Scientist: What surface does this nanobody cover on its target, the coenzyme Q-binding protein COQ10 START domain-containing protein from Ceraceosorus?

The target is: MTIAAPFRDLTATPNQPLSRVVFTSGTRVRIAAPREVVWRVITALDEYAEWNSTMRSFELDGAEAAPLREGAKGKMKWDDGSGKPMEVPELITKLADDAIQSTLAWQGLLLPSWLGIAERVQTVSTLPEEGAAACMVTNWESMSGPFAWIGYYLLGLQSKLDQGNATYCHDLKSRCEEVWGRERVV

The starting nanobody is: QVQLQQSGGGLVQAGGSLRLSCAASGRTDDIDVMGWFRQAPGKEREFVGGINVESGPITYADSVRGRFTISRDDAKATVYLQMNSLKPEDTAVYYCATLSFTFLSGAFPVIIIWGQGTQVTVSS

This is the structural model for those sequences.
């Protein structure tokens, strides 16, 4: 049983050791598709507008043809339909694809690190009992610094992120299972 | 656009009190939080406390909790920092700031406007 649910246990990210994390918002979801299909959807950041309710695209700084890589900087385009679209500078802090787990992480660069760090991590992990039939995506965002404190205590930011992360994981699951359904038929 | 005007501050003996004011003008209807920060010589700017201007919750940094109080006057769009039981360690330039959130997922999507800063000096 792999029902998607939020979790709030403090969790480290590539640039945030556990001791600095003020709060975490995470969600796990089982996706009925091979890990390779899910990883392809997650890393196709330029196609997010086709399925993702809020993140529209990630545009690398500099040469447009450069591949996504750890250490890359770019701008994430956000538009949730509220009339307030924005671009957020982001740094790819982890990009790894090994036999049992794939990881993509990025950190917002809108603020100096002494005011706050927000870093999102997505992992796609094998499920031993499922083989190639399904995998687990764990998506979490951990925040540190005084703006994390402000967001947590004054703005209810953890609950808002929980809602957004649940929506993201639902959209991702739907997209991946749709893609796999088309590819399986061939 | 939002503009912030700070007042108050100055020199005070340890154990004394001061009150800082921060008046917001211009387009203030999108402000979510008004907060106080401080920067001591040679140190990074640090959070002192803040208030959600819509719903009212207030929080403080541990170093000032119980000694400093944030209040506001909605009619004047002004936030105050009452500083009691002042210590030499409280010596710093104090900044007020507004925070306006536009998106919350995947980043710190916040616009911050700083006040001009007010010197507070606490002599021993």
């Amino acid at each position: 049983m792999t029902i998607a649910a939020p979790f709030r246990d403090l969790t480290a990210t590539p640039n945030q050791p556990l001791s600095r994390v003020v709060f975490t918002s995470g969600t796990r979801v089982r996706i009925a598709a091979p890990r390779e299909v899910v990883w392809r959807v997650i890393t196709a950041l330029d196609e997010y507008a086709e399925w993702n309710s809020t993140m529209r695209s990630f545009e690398l700084d500099g040469a447009e043809a450069a591949p996504l890589r750890e250490g890359a900087k770019g701008k994430m385009k956000w538009d949730d339909g509220s009339g307030k679209p924005m671009e957020v500078p982001e740094l790819i802090t982890k990009l790894a694809d090994d036999a049992i787990q794939s990881t993509l992480a990025w950190q917002g660069l809108l603020l100096p690190s002494w005011l706050g760090i927000a870093e999102r991590v997505q992992t796609v992990s094998t499920l031993p009992e499922e083989g190639a039939a399904a995998c687990m995506v764990t998506n979490w965002e951990s925040m540190s610094g005084p703006f994390a404190w402000i967001g947590y205590y004054l703005l209810g930011l953890q609950s808002k992120l929980d809602q957004g992360n649940a929506t993201y994981c639902h959209d991702l699951k739907s997209r991946c299972e749709e893609v796999w359904g088309r590819e399986r038929v061939v | 656009q939002v503009q912030l005007q700070q007042s108050g501050g100055g020199l005070v003996q340890a154990g004394g009190s001061l009150r800082l004011s921060c008046a917001a003008s211009g387009r203030t209807d999108d402000i979510d939080v008004m907060g106080w920060f401080r920067q001591a010589p040679g140190k990074e700017r640090e959070f002192v406390g803040g208030i959600n201007v819509e719903s009212g919750p207030i929080t403080y940094a541990d170093s000032v909790r119980g000694r400093f109080t944030i209040s506001r006057d909605d009619a004047k769009a002004t936030v105050y920092l009452q500083m009691n039981s002042l210590k030499p360690e409280d010596t710093a330039v104090y900044y007020c700031a507004t925070l306006s959130f536009t998106f919350l997922s995947g980043a710190f999507p916040v616009i911050i406007i700083w006040g001009q800063g007010t010197q507070v000096t606490v002599s021993s």

Colleague: A largely hydrophobic one. The binder's framework, CDR1 and CDR2 cover a helical stretch from target Pro146 to Leu155, while CDR3 reaches toward target Met86 and Arg120. Numbering is sequential along each chain, not an antibody scheme. All structures and binding effects here are computed predictions, not laboratory measurements.

Scientist: With the start as our reference, is combining N52M, F103W and L104E bad news for binding?

Colleague: Yes, very bad news in the prediction. No reliable pose emerges. Methionine cannot replicate binder Asn52's hydrogen bond to the target's Leu154 backbone, but either CDR3 edit could also be responsible.

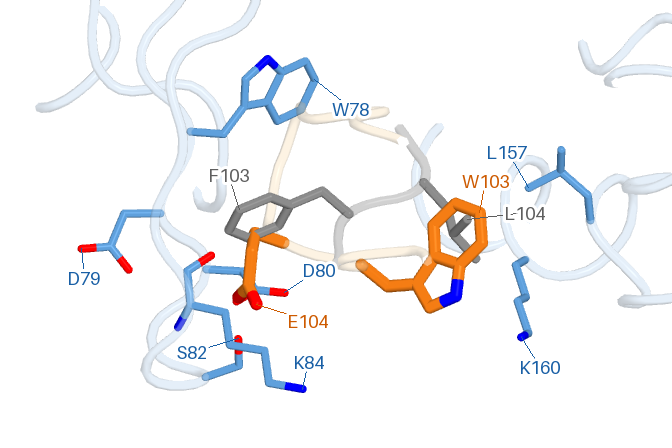
F103W and L104E overlaid on the reference pose near target Trp78 and Lys160, with old side chains gray, new ones orange and target residues blue. Dashes in these pictures mark polar contacts in a single prediction; a bond that most other predictions lack is treated as absent in the text.

Scientist: Do F101Y and I111E strengthen binding?

Colleague: Yes, predicted binding strengthens, and this becomes the reference. Binder Tyr101 keeps phenylalanine's contact with target Leu155, adds Ile150 and Gly151, and hydrogen-bonds to the Phe147 backbone. Position 111 makes no lasting contact either way, so the hydroxyl is a plausible but unisolated cause.

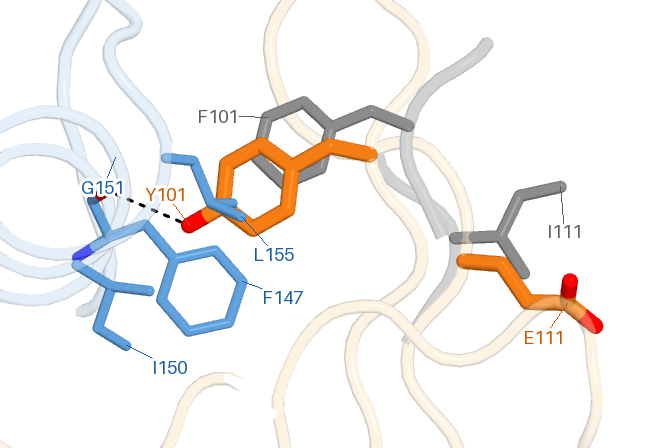
F101Y and I111E, with target Phe147, Ile150 and Leu155.

Scientist: Does L104V make the binder stickier?

Colleague: No, it is modelled as about equally sticky, so leucine stays. The shorter valine still reaches target Trp78, Asp80 and Met86, suggesting the extra carbon matters little.

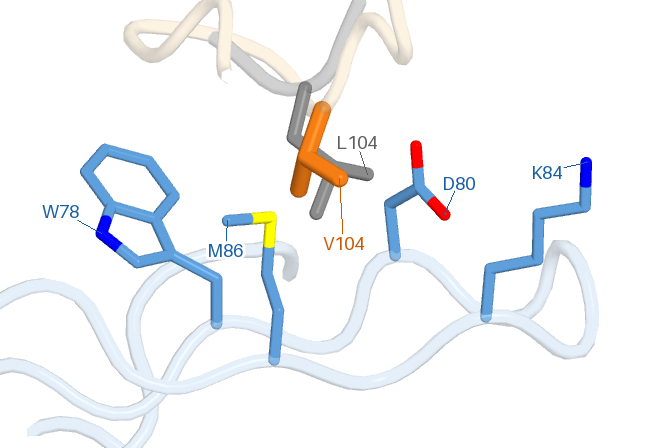
L104V beside target Trp78, Asp80 and Met86.

Scientist: Are G50R and A107Y bad news?

Colleague: Yes, predicted binding is far worse, without a dependable pose. Binder Gly50 and Ala107 only graze target Leu154 and Met86, respectively, and large replacements may not fit.

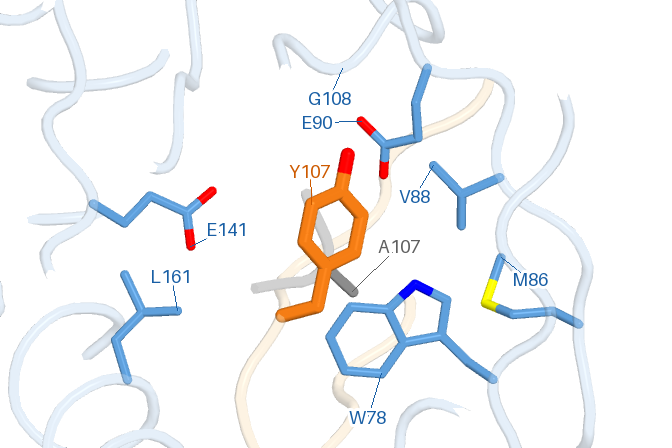
A107Y near target Trp78, Met86 and Val88.

Scientist: Does S105G strengthen binding?

Colleague: Yes, computed binding improves, giving a new reference. Serine rests against target Gly164, whereas glycine lightly brushes it, along with Thr54, Trp78, Arg120 and Leu161. Added flexibility may let CDR3 resettle: binder Phe108 trades target Met143 and Phe147 for Trp78 and Met86.

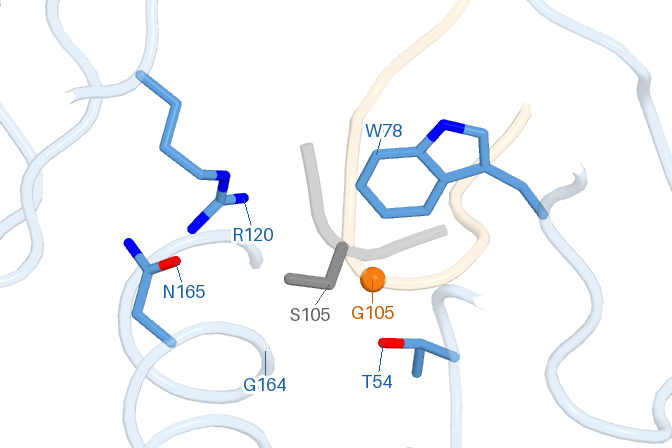
S105G among target Trp78, Arg120 and Gly164.

Scientist: Does G50N make it stickier?

Colleague: No, far less sticky in the model. Asparagine meets target Ile150, but binder Thr59 loses its hydrogen bond to target Trp149, and binder Glu44 leaves target Trp114. A side chain here seems to disturb the surrounding interface.

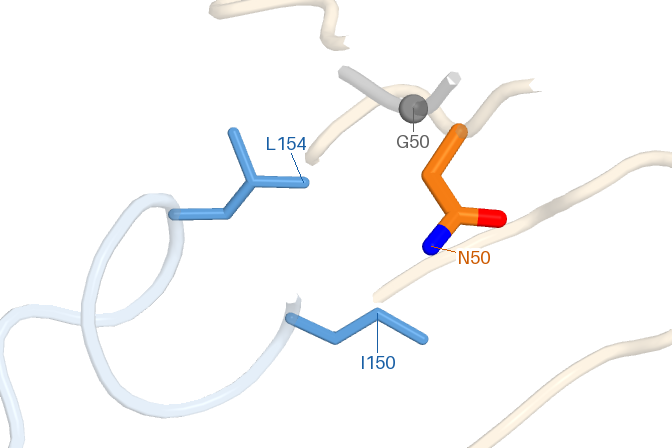
G50N beside target Ile150 and Leu154.

Scientist: Is T59I bad news?

Colleague: No, the prediction is neither good nor bad, and threonine stays. In CDR2, isoleucine replaces the hydrogen bond to target Trp149 with nonpolar contact, keeps Tyr153 and Leu154, and adds Ile150, apparently an even trade.

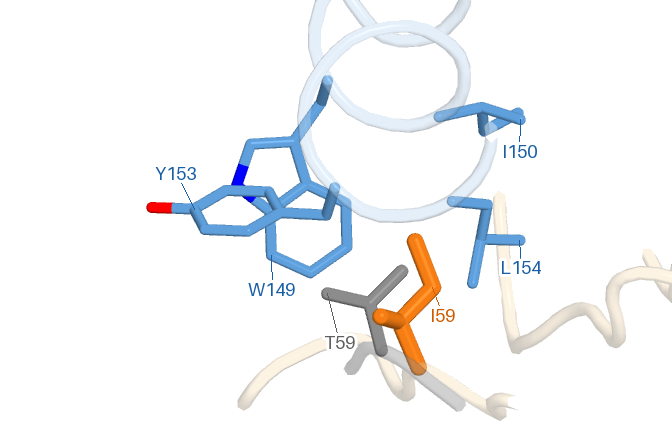
T59I against target Trp149, Tyr153 and Leu154.

Scientist: Do I51T, L99Y and L104Y strengthen binding?

Colleague: No, expected binding weakens. Position 51 still skims target Leu154, binder Tyr99 sits more firmly on target Ile150, and binder Tyr104 adds a hydrogen bond to the target's Lys84 backbone. However, binder Thr59 and Tyr101 lose their hydrogen bonds, which may outweigh those gains.

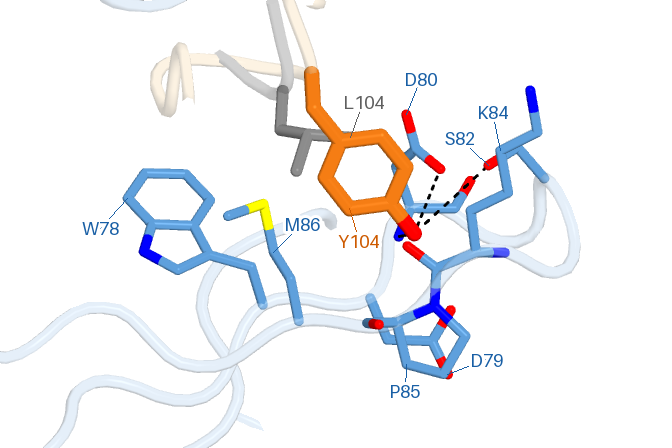
L104Y near target Trp78, Lys84 and Met86.

Scientist: Does P57I make it stickier?

Colleague: No, predicted stickiness is similar, so proline stays. Proline grazes target Leu154, and isoleucine merely adds a brush with Tyr153, suggesting a peripheral position.

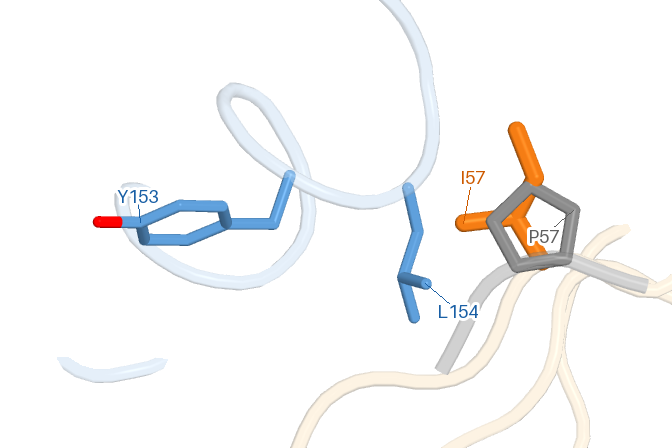
P57I beside target Tyr153 and Leu154.

Scientist: Are T59F and Y101E bad news?

Colleague: Yes, modelled binding falls. Binder Phe59 still contacts target Trp149 but cannot hydrogen-bond to it. Binder Glu101 forms a salt bridge with target Lys160, abandoning Phe147, Ile150, Gly151 and Leu155. The charge pair may not repay the lost hydrophobic cover.

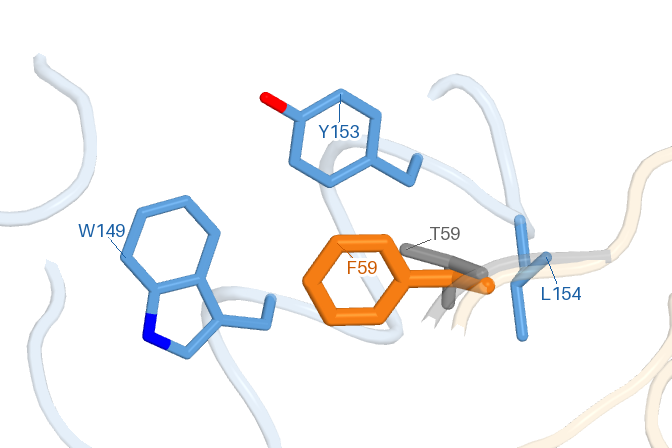
T59F against target Trp149, Tyr153 and Leu154.

Scientist: Do N52I and L104M strengthen binding?

Colleague: No, it is predicted to be much weaker, and the pose is uncertain. Methionine keeps position 104 hydrophobic, while isoleucine removes binder Asn52's hydrogen-bonding amide. That makes N52I the likelier cause, though unproven.

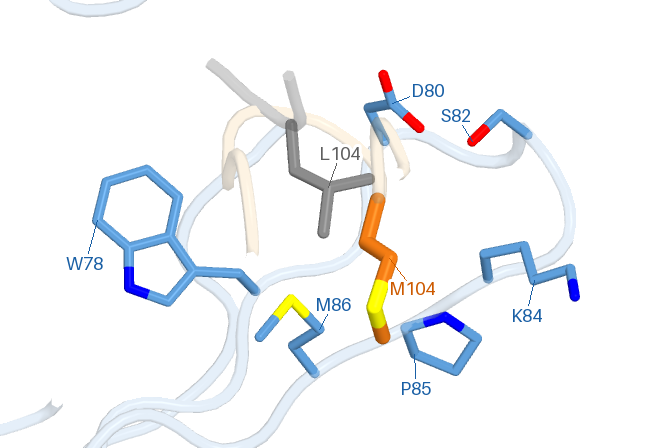
L104M overlaid on the reference pose near target Trp78 and Met86.

Scientist: Do G105S and P109I make it stickier?

Colleague: No, about equally sticky by prediction, so the reference stands. Position 105 still makes only glancing contacts. Binder Ile109 keeps target Leu110 but exchanges Leu111 and Phe147 for Met86. The two edits might offset each other.

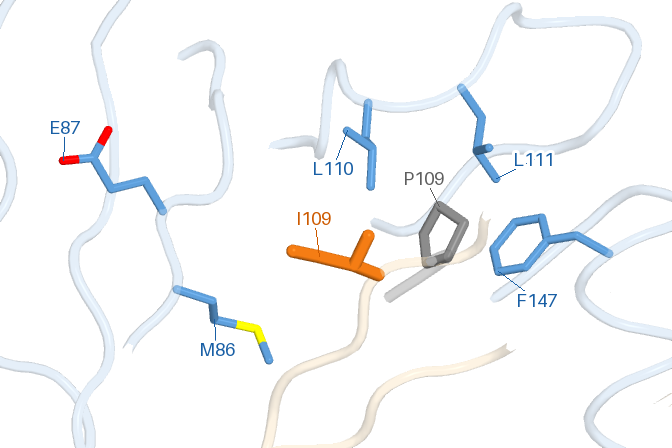
P109I near target Met86, Leu110 and Leu111.

Scientist: Are G50Q and F108W bad news?

Colleague: Yes, computed binding drops sharply, leaving no trustworthy pose. Tryptophan might crowd binder Phe108's site among target Trp78, Met86, Val88 and Leu110, but G50N suggests that filling position 50 could suffice.

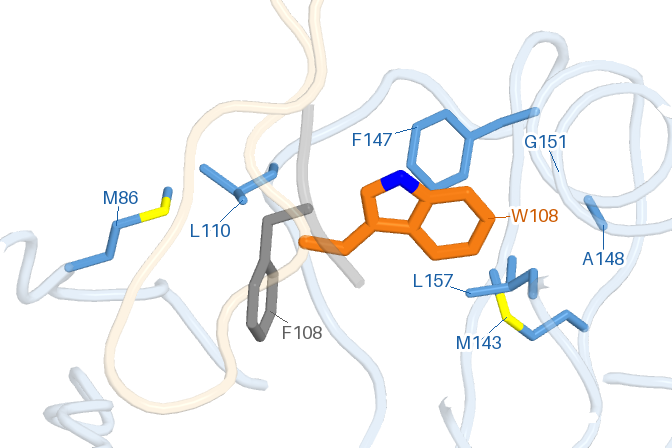
F108W overlaid on the reference pose near target Met86, Leu110 and Phe147.

Scientist: Do T59V and F108I strengthen binding?

Colleague: No, it weakens in the model. Binder Val59 lacks the hydroxyl that bonds to target Trp149, and binder Ile108 leaves phenylalanine's partners for target Leu157 and Leu161. Hydrophobicity alone seems insufficient, though the edits cannot be separated.

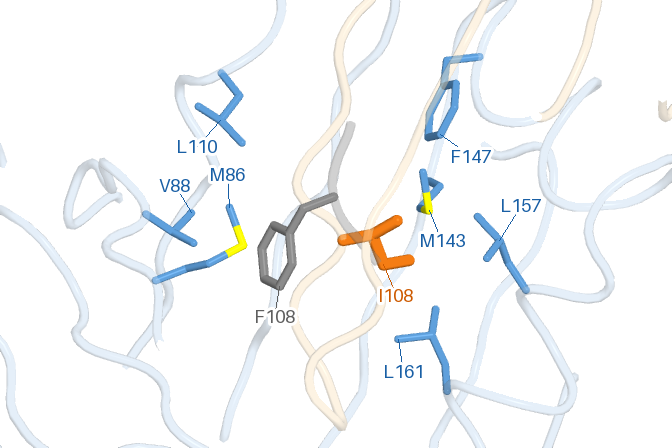
F108I near target Met86, Leu157 and Leu161.

Scientist: Do F103D, G106A and F108L make it stickier?

Colleague: No, it is expected to be less sticky. Binder Asp103 swaps packing against target Leu157 and Lys160 for a salt bridge to that lysine. Binder Ala106 grazes target Met86 instead of Trp78 and Leu161, and binder Leu108 shifts toward target Ala118 and Phe147. Lost nonpolar contact or loop rearrangement could explain it.

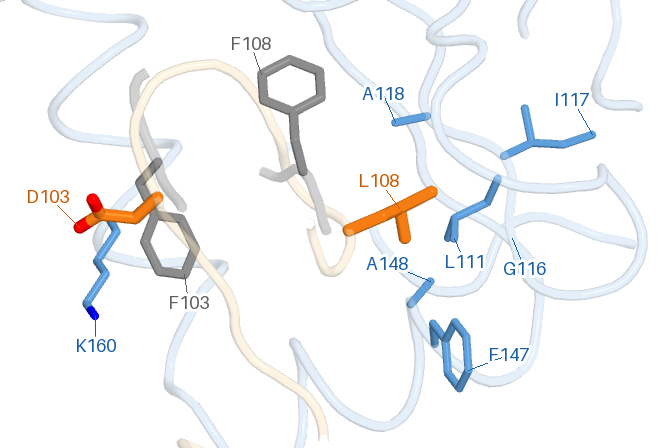
F108L and F103D near target Ala118, Phe147 and Lys160, with the old binder overlaid on the new pose.

Scientist: Are Y101L and P109D bad news?

Colleague: No, good news for predicted binding, and both enter the reference. Binder Leu101 gives up tyrosine's hydrogen bond but retains target Phe147 and Leu155. Binder Asp109 contacts target Met86 instead of Leu110, Leu111 and Phe147. Those changes hardly explain the gain, though new contacts from binder Leu99 and Leu104 may contribute.

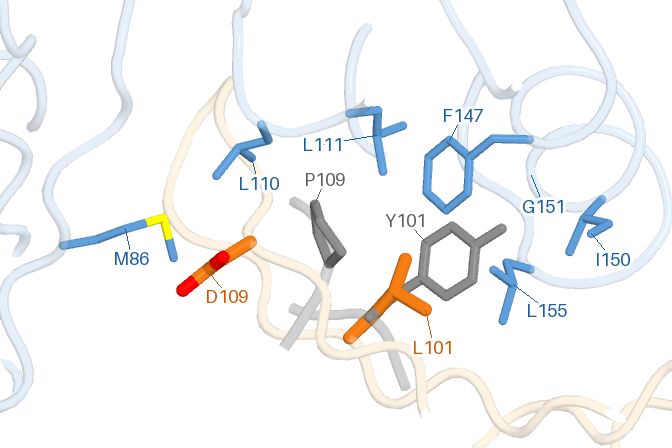
Y101L and P109D, with target Met86, Phe147 and Leu155.

Scientist: Do I51L and L104I strengthen binding?

Colleague: No, modelled binding stays about the same, and neither is kept. Both preserve size and hydrophobicity. Position 51 still skims target Leu154, while position 104 keeps its partners and adds target Pro85.

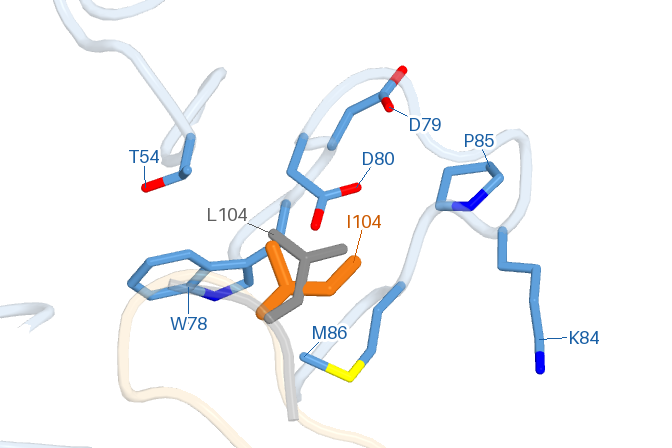
L104I beside target Trp78, Pro85 and Met86.

Scientist: Do F103M, L104V and A107G make it stickier?

Colleague: Yes, stickier in the prediction, making this the reference. Binder Met103 retains target Leu157 and Lys160, binder Val104 drops only target Thr54, and binder Gly107 eases away from target Trp78. A slimmer loop may settle more comfortably, but the contacts single out no edit.

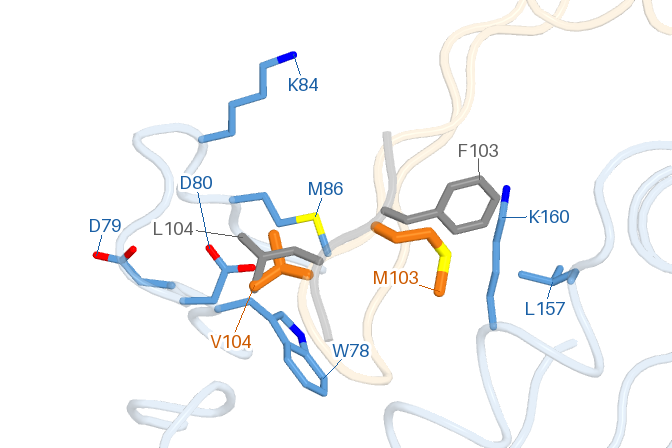
L104V and F103M, with target Trp78, Met86, Leu157 and Lys160.

Scientist: Which variant is best overall?

Colleague: That one, carrying F101L, F103M, L104V, S105G, A107G, P109D and I111E. Its predicted binding is far better than the start's, with a confidently modelled interface.

Its sequence is: QVQLQQSGGGLVQAGGSLRLSCAASGRTDDIDVMGWFRQAPGKEREFVGGINVESGPITYADSVRGRFTISRDDAKATVYLQMNSLKPEDTAVYYCATLSLTMVGGGFDVEIIWGQGTQVTVSS

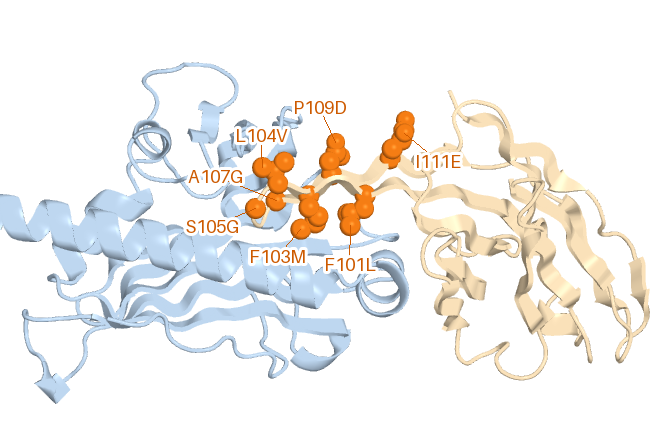
The final complex, with the target pale blue, the binder pale orange and side chains differing from the start as orange spheres.

Scientist: What does this target want from a binder?

Colleague: The predictions favor hydrophobic cover over target Phe147, Trp149, Ile150, Leu154 and Leu155, supplied by binder Val33, Phe37, Phe47, Leu99, Leu101, Phe108 and Val110. They favor keeping the binder's tiny Gly50, hydrogen-bonding Asn52 and aromatic Phe108, although the evidence for the latter two comes from combined edits. Position 59 accepts threonine or isoleucine.

In CDR3, they favor medium-sized nonpolar side chains at 101, 103 and 104, with glycine at 105 and perhaps 107. They argue against adding a side chain at 50 and, more tentatively, against trading nonpolar contact at 101 or 103 for a salt bridge to target Lys160.